The binder covers a patch of a Mycobacteriaceae short-chain dehydrogenase where the largely hydrophobic face of a helix lies beside strands and loops, with polar residues around the edge.

Target sequence: MQSHANPDQDVVVVLNADAPNGRQIVQILVRNGHRVVVCGKHATDLTRMLHGYDADQVMAIAADTSDPRQLRELCRRATDRFGTVTTIMDTAGRQMPYLRLAS

Starting nanobody (VHH) sequence: QVQLVESGGGLVQAGGSLRLSCAASESTLNFLAMGWFRQAPGPEREFVATIFIFTGSTYYRNSVKGRFTISRDNAKNTVYLQMNNMKPEDTAVYYCAASVLAMSDDPKRYAYWGQGTQVTVSS

Structure prediction before any mutation:
Amino acid sequence: MQSHANPDQDVVVVLNADAPNGRQIVQILVRNGHRVVVCGKHATDLTRMLHGYDADQVMAIAADTSDPRQLRELCRRATDRFGTVTTIMDTAGRQMPYLRLAS
Amino acid sequence: QVQLVESGGGLVQAGGSLRLSCAASESTLNFLAMGWFRQAPGPEREFVATIFIFTGSTYYRNSVKGRFTISRDNAKNTVYLQMNNMKPEDTAVYYCAASVLAMSDDPKRYAYWGQGTQVTVSS
């Protein structure tokens, strides 16, 4: 069975998702059928963002994404869990062209 | 279901100004980004400007930077494009678009589209 919703389905990493609006951004992404990896320095705020979602919808990784090694490891973990990461964004909505590095 | 309705298009002389509006049928806070694209005669829609709904951060095509300003009013579920110092090459059908992903200059990243409004700049 094919679904046209699948062409719009992304694996999205949200950098610094513990910043303002992070919760609302995740809600929009999940509501639209996307899988989300939330990332930030403060594990407590990330854990609260998992509330109301299944483990196959949202994953949390505590990381300092200004550190290239931590960012590469985060992308590796996201890929292992959900498959190819298609979008890496921050809470301002900027995207990063990371996909080749994450594989 | 989601409807985006553009208004404010028309005829303007070169050097003039025009303001486009895009009204969404539901809360603009249901989207991550909204933007404007344009299509002159030919097949391709050209990126103009985009705004991130939550922060108001903006990104522009280089040829319109400094002349065009995108803004939003989330209380009115509306996005605007202020176009100043207009040139004949700005003549096009202007489309409003909305994304549930992120700000992007790629039209494929926008799931919702208006029907367009004609803007004509006479010399």

Every structure and binding verdict here comes from computation rather than measurement. Residues are numbered sequentially along each chain, not by an antibody scheme. Each step makes one swap in the current lead, initially the starting nanobody.

## Step 1: F54Y

Binder F54, in CDR2, rests against target N21, Q24, I25 and I28. What verdict describes the predicted binding consequence of F54Y?

Decline. Tyrosine keeps only target Q24 and I28, suggesting that its added hydroxyl fits poorly here.

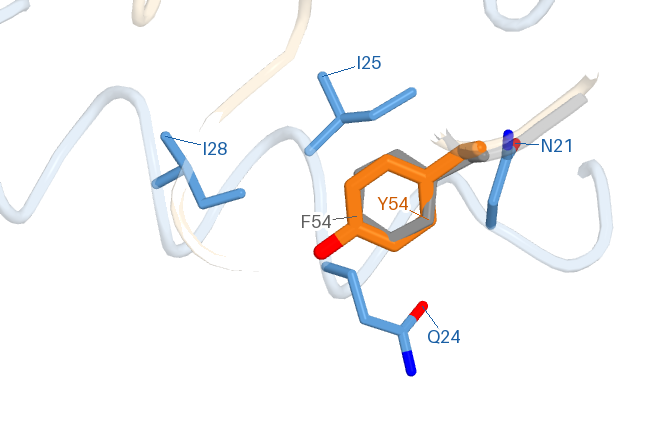
F54Y, with the old side chain in gray, the new one in orange and target N21, Q24, I25 and I28 in blue. Each close-up shows one of several predicted models, with close polar atoms joined by dashes; the text follows the consensus of the predictions, so the two can differ.

## Step 2: L101P

Binder L101, in CDR3, touches target D10 and H34. Is the L101P variant a weaker or stronger partner?

Weaker, the prediction says. Proline retains target D10 but loses H34, probably because it lacks leucine's reach.

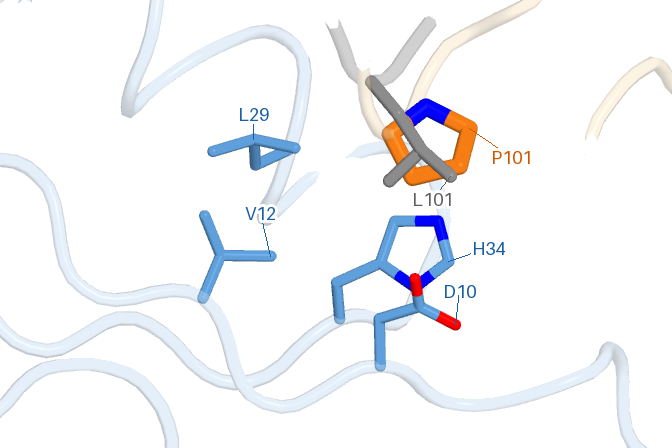
L101P beside target D10, V12, L29 and H34.

## Step 3: S104T

Binder S104, in CDR3, just grazes target Q95. Does binding get worse or better with S104T?

Better, as computed, and the swap enters the current lead. Threonine still only grazes Q95, but binder T55 gains a hydrogen bond to the backbone of target A92, and binder M103 settles against target G93. The branched side chain may steady the loop, though its own contacts do not explain the gain.

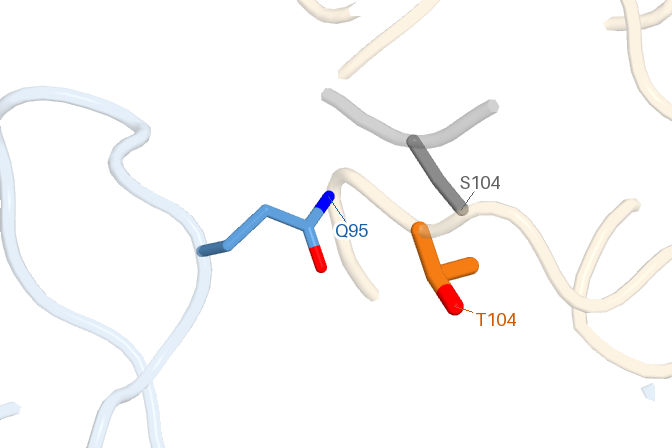
S104T beside target Q95.

## Step 4: V100T

Binder V100, in CDR3, lies against target I28 and N32. What is the predicted effect of V100T on binding?

None, or close to it, so valine stays. Threonine, similar in shape but more polar, keeps target N32 and loses I28. The hydrogen bond from binder T55 to target A92 also goes, which suggests that it is not decisive.

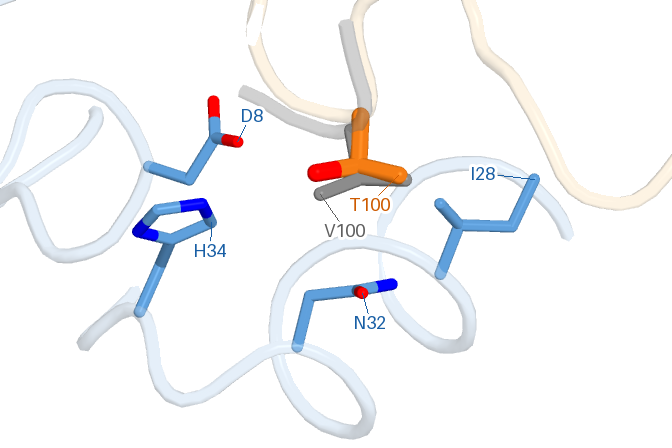
V100T with target D8, I28, N32 and H34.

## Step 5: L32R

Binder L32, in CDR1, nestles among target I25, I28, L29 and M89. Does L32R make a weaker or stronger partner?

Far weaker, by prediction. The variant cannot be placed reliably on the target, so its contacts are unknown. A long, charged side chain is probably ill suited to these hydrophobic neighbours.

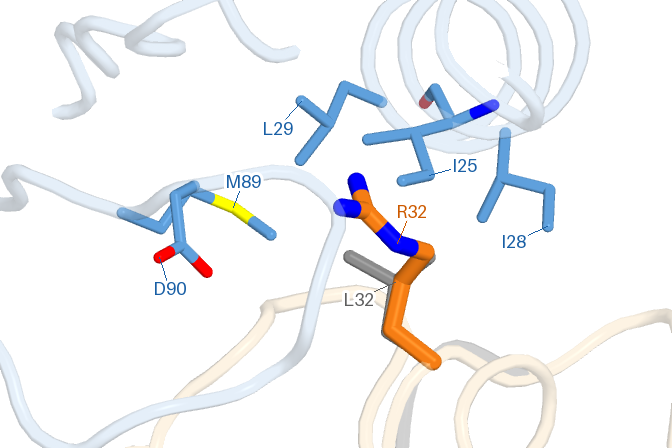
L32R laid onto the earlier design's pose, with target I25, I28, L29, M89 and D90.

## Step 6: A102P

In the current lead, binder A102 of CDR3 only brushes target T87. Is binding expected to get worse or better with A102P?

Better, and the current lead becomes S104T+A102P. Proline fits against target T87, M89 and Q95, although binder R109 loses a hydrogen bond to the backbone of target T86. The ring plausibly adds nonpolar contact while stiffening the loop.

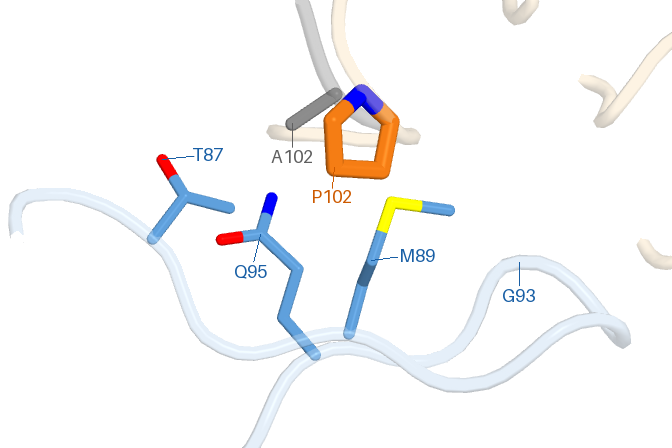
A102P with target T87, M89, G93 and Q95.

## Step 7: V100T alongside P102

With proline now nearby, binder V100 still touches target I28 and N32. What word sums up the predicted change in binding with V100T?

None, essentially, and the swap is left out. Threonine keeps both contacts this time, so a side chain of valine's shape seems adequate even with a hydroxyl.

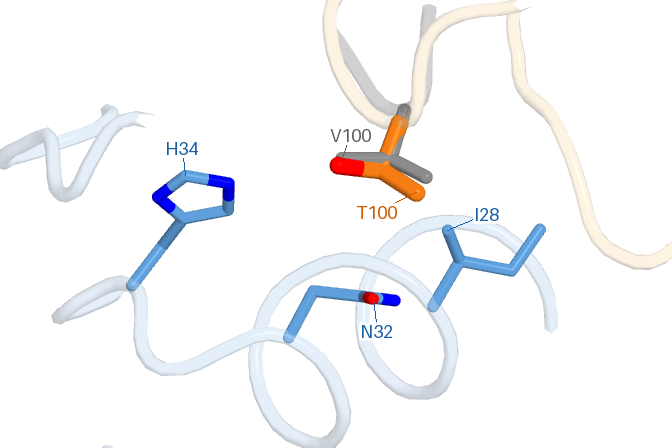
V100T beside target I28, N32 and H34.

## Step 8: P102S

Binder P102 sits against target T87, M89 and Q95. Is the P102S variant a weaker or stronger partner?

Weaker, as modelled. Serine makes only glancing contact with target T87, and likely gives up both the ring's nonpolar surface and its rigidity.

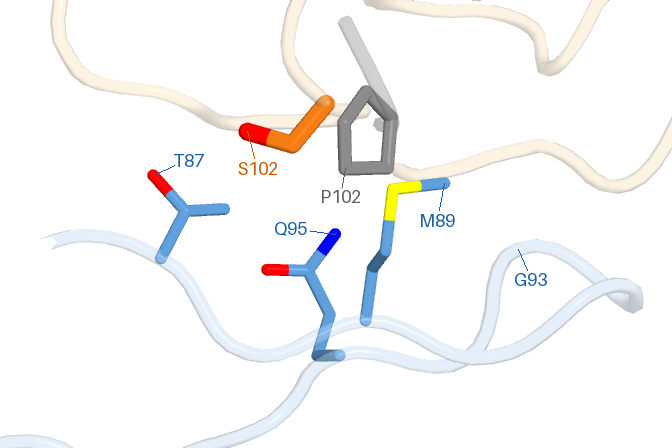
P102S with target T87, M89, G93 and Q95.

## Step 9: D106N

Binder D106, in CDR3, has no lasting contact with the target. Does D106N make binding worse or better?

Neither, according to the prediction, and aspartate stays. Asparagine finds no stable partner on the target either, so this charge probably matters little to the interface.

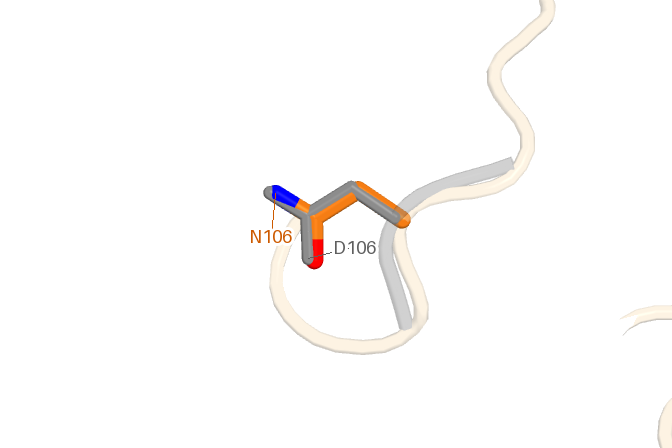
D106N, with no target residue close enough to be drawn.

## Step 10: P102G

The ring of binder P102 meets target T87, M89 and Q95. What word describes the computed binding consequence of P102G?

Decline, and a large one. The ring's contacts vanish, while the backbones of binder G102 and L101 form hydrogen bonds to target Q95, and that of binder M103 bonds to the backbone of target G93. These bonds apparently cannot offset the lost packing and a more flexible loop.

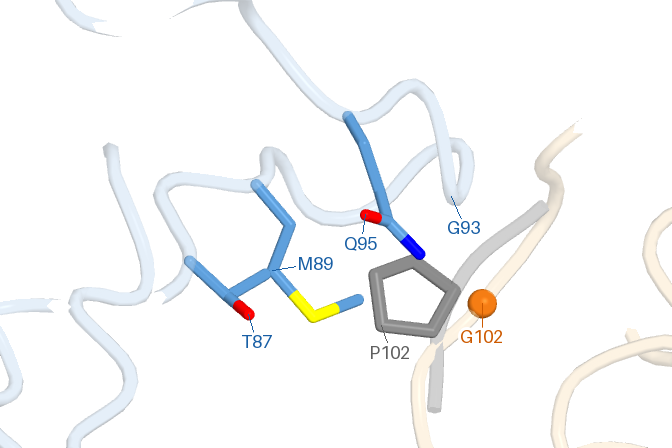
P102G with target T87, M89, G93 and Q95.

## Step 11: F52I

Binder F52, in CDR2, spans target I25, M89, A92 and G93. Is the nanobody a weaker or stronger partner with F52I?

Much weaker, the prediction indicates. Isoleucine reaches only target A92 and G93. Binder L32 also loses target L29, and binder M103 loses its backbone hydrogen bond to target Q95. Hydrophobicity alone seems insufficient without the ring's reach.

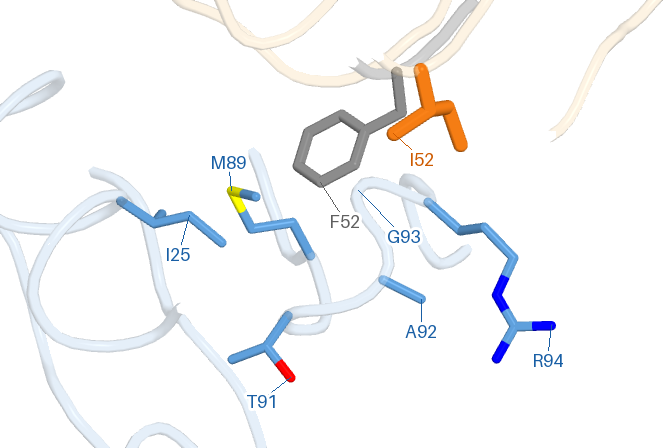
F52I with target I25, M89, T91, A92, G93 and R94.

## Step 12: F52M

Binder F52 bridges target I25 on the helix and M89, A92 and G93 beyond it. Does binding get worse or better with F52M?

Far worse, as computed. Methionine holds target I25 and G93 but misses M89 and A92. A slim, flexible chain probably cannot fill the space of a broad, flat ring.

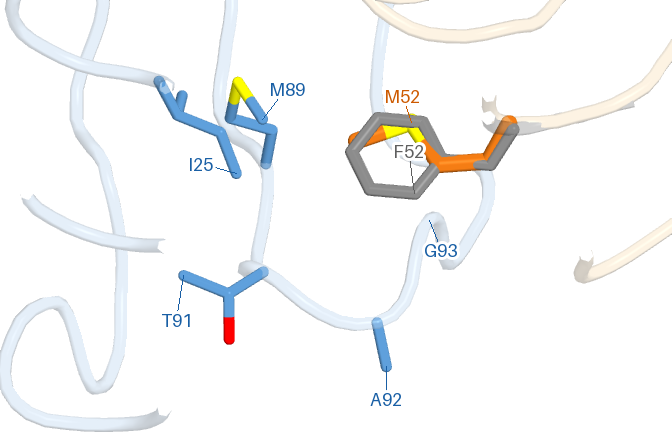
F52M with target I25, M89, T91, A92 and G93.

## Step 13: F52N

Binder F52 presses on target I25, M89, A92 and G93. What does F52N bring to predicted binding?

Decline, a steep one. Asparagine trades that packing for a hydrogen bond to the backbone of target A92. Binder Y112 gains a hydrogen bond to target N32, but binder L32 loses target I28 and L29, and binder F54 also loses target I28. A small polar residue here appears to loosen the whole hydrophobic cluster.

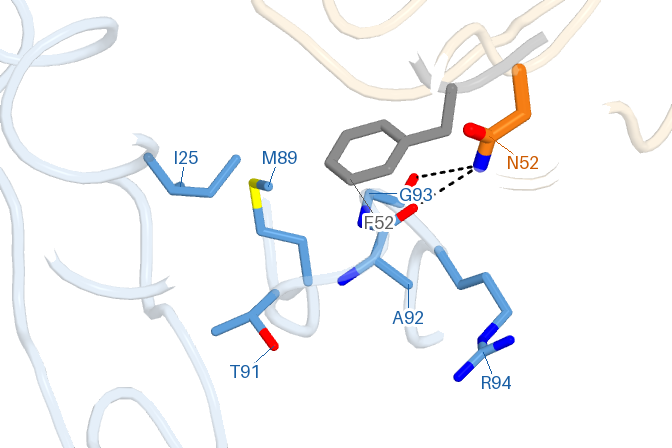
F52N with target I25, M89, T91, A92, G93 and R94.

## Step 14: L32Y

Binder L32 is tucked against target I25, I28, L29 and M89. Is the L32Y variant a weaker or stronger partner?

Far weaker, as modelled, with no trustworthy placement from which to read contacts. Like arginine, tyrosine is larger and more polar than leucine, and either property could be responsible.

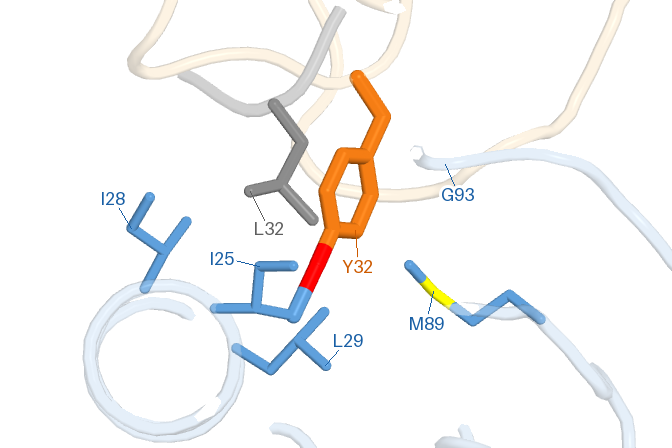
L32Y laid onto the earlier design's pose, with target I25, I28, L29, M89 and G93.

## Step 15: F54L

Binder F54 covers target N21, Q24, I25 and I28. Is binding predicted to get worse or better with F54L?

Neither, so phenylalanine stays. Leucine keeps target N21 and Q24, and binder M103 gains a hydrogen bond between its backbone and that of target G93. Taken with F54Y, this suggests that staying nonpolar matters more here than being aromatic.

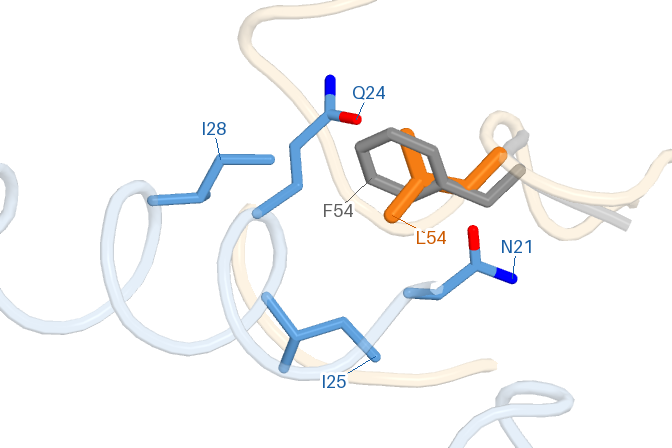
F54L with target N21, Q24, I25 and I28.

## Step 16: R109N

Binder R109, in CDR3, forms a salt bridge with target D10 and a hydrogen bond to target T87. What verdict captures the expected effect of R109N on binding?

Decline. Asparagine keeps no lasting contact, presumably because it lacks both the length and the positive charge of arginine.

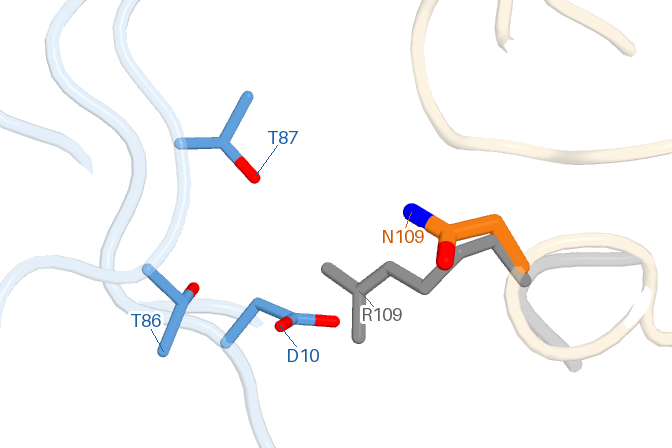
R109N with target D10, T86 and T87.

## The final design and what the target favors

The best design overall is S104T+A102P, which is predicted to bind better than the starting nanobody and has a confidently modelled interface.

Final sequence: QVQLVESGGGLVQAGGSLRLSCAASESTLNFLAMGWFRQAPGPEREFVATIFIFTGSTYYRNSVKGRFTISRDNAKNTVYLQMNNMKPEDTAVYYCAASVLPMTDDPKRYAYWGQGTQVTVSS

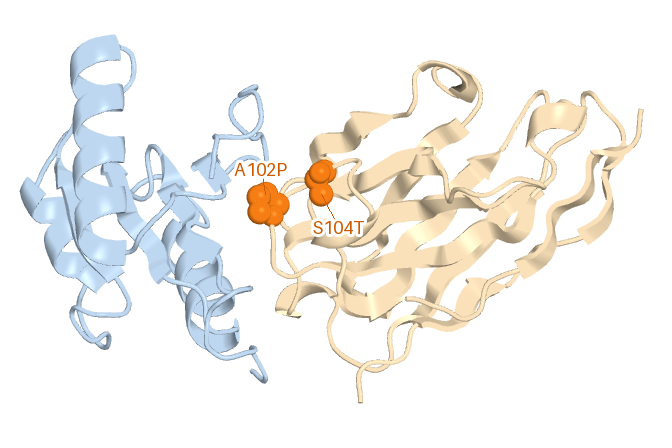
The whole final complex, with the target in pale blue, the binder in pale orange and the side chains changed by S104T+A102P as orange spheres.

The predictions favor a closely fitted hydrophobic core, with binder L32 against target I25, I28, L29 and M89, and the ring of binder F52 reaching from the helix to target M89, A92 and G93. In the binder's CDR3, they favor leucine over proline at 101, proline at 102, threonine over serine at 104, and arginine at 109 to pair with target D10. There is some latitude in the binder for leucine at 54, threonine at 100 or asparagine at 106.

They weigh most heavily against larger, more polar residues at binder position 32, loss of the aromatic ring at 52 and glycine at 102, and less heavily against tyrosine at 54 or serine at 102. On this surface, new hydrogen bonds are not expected to make up for lost packing at binder positions 52 and 102.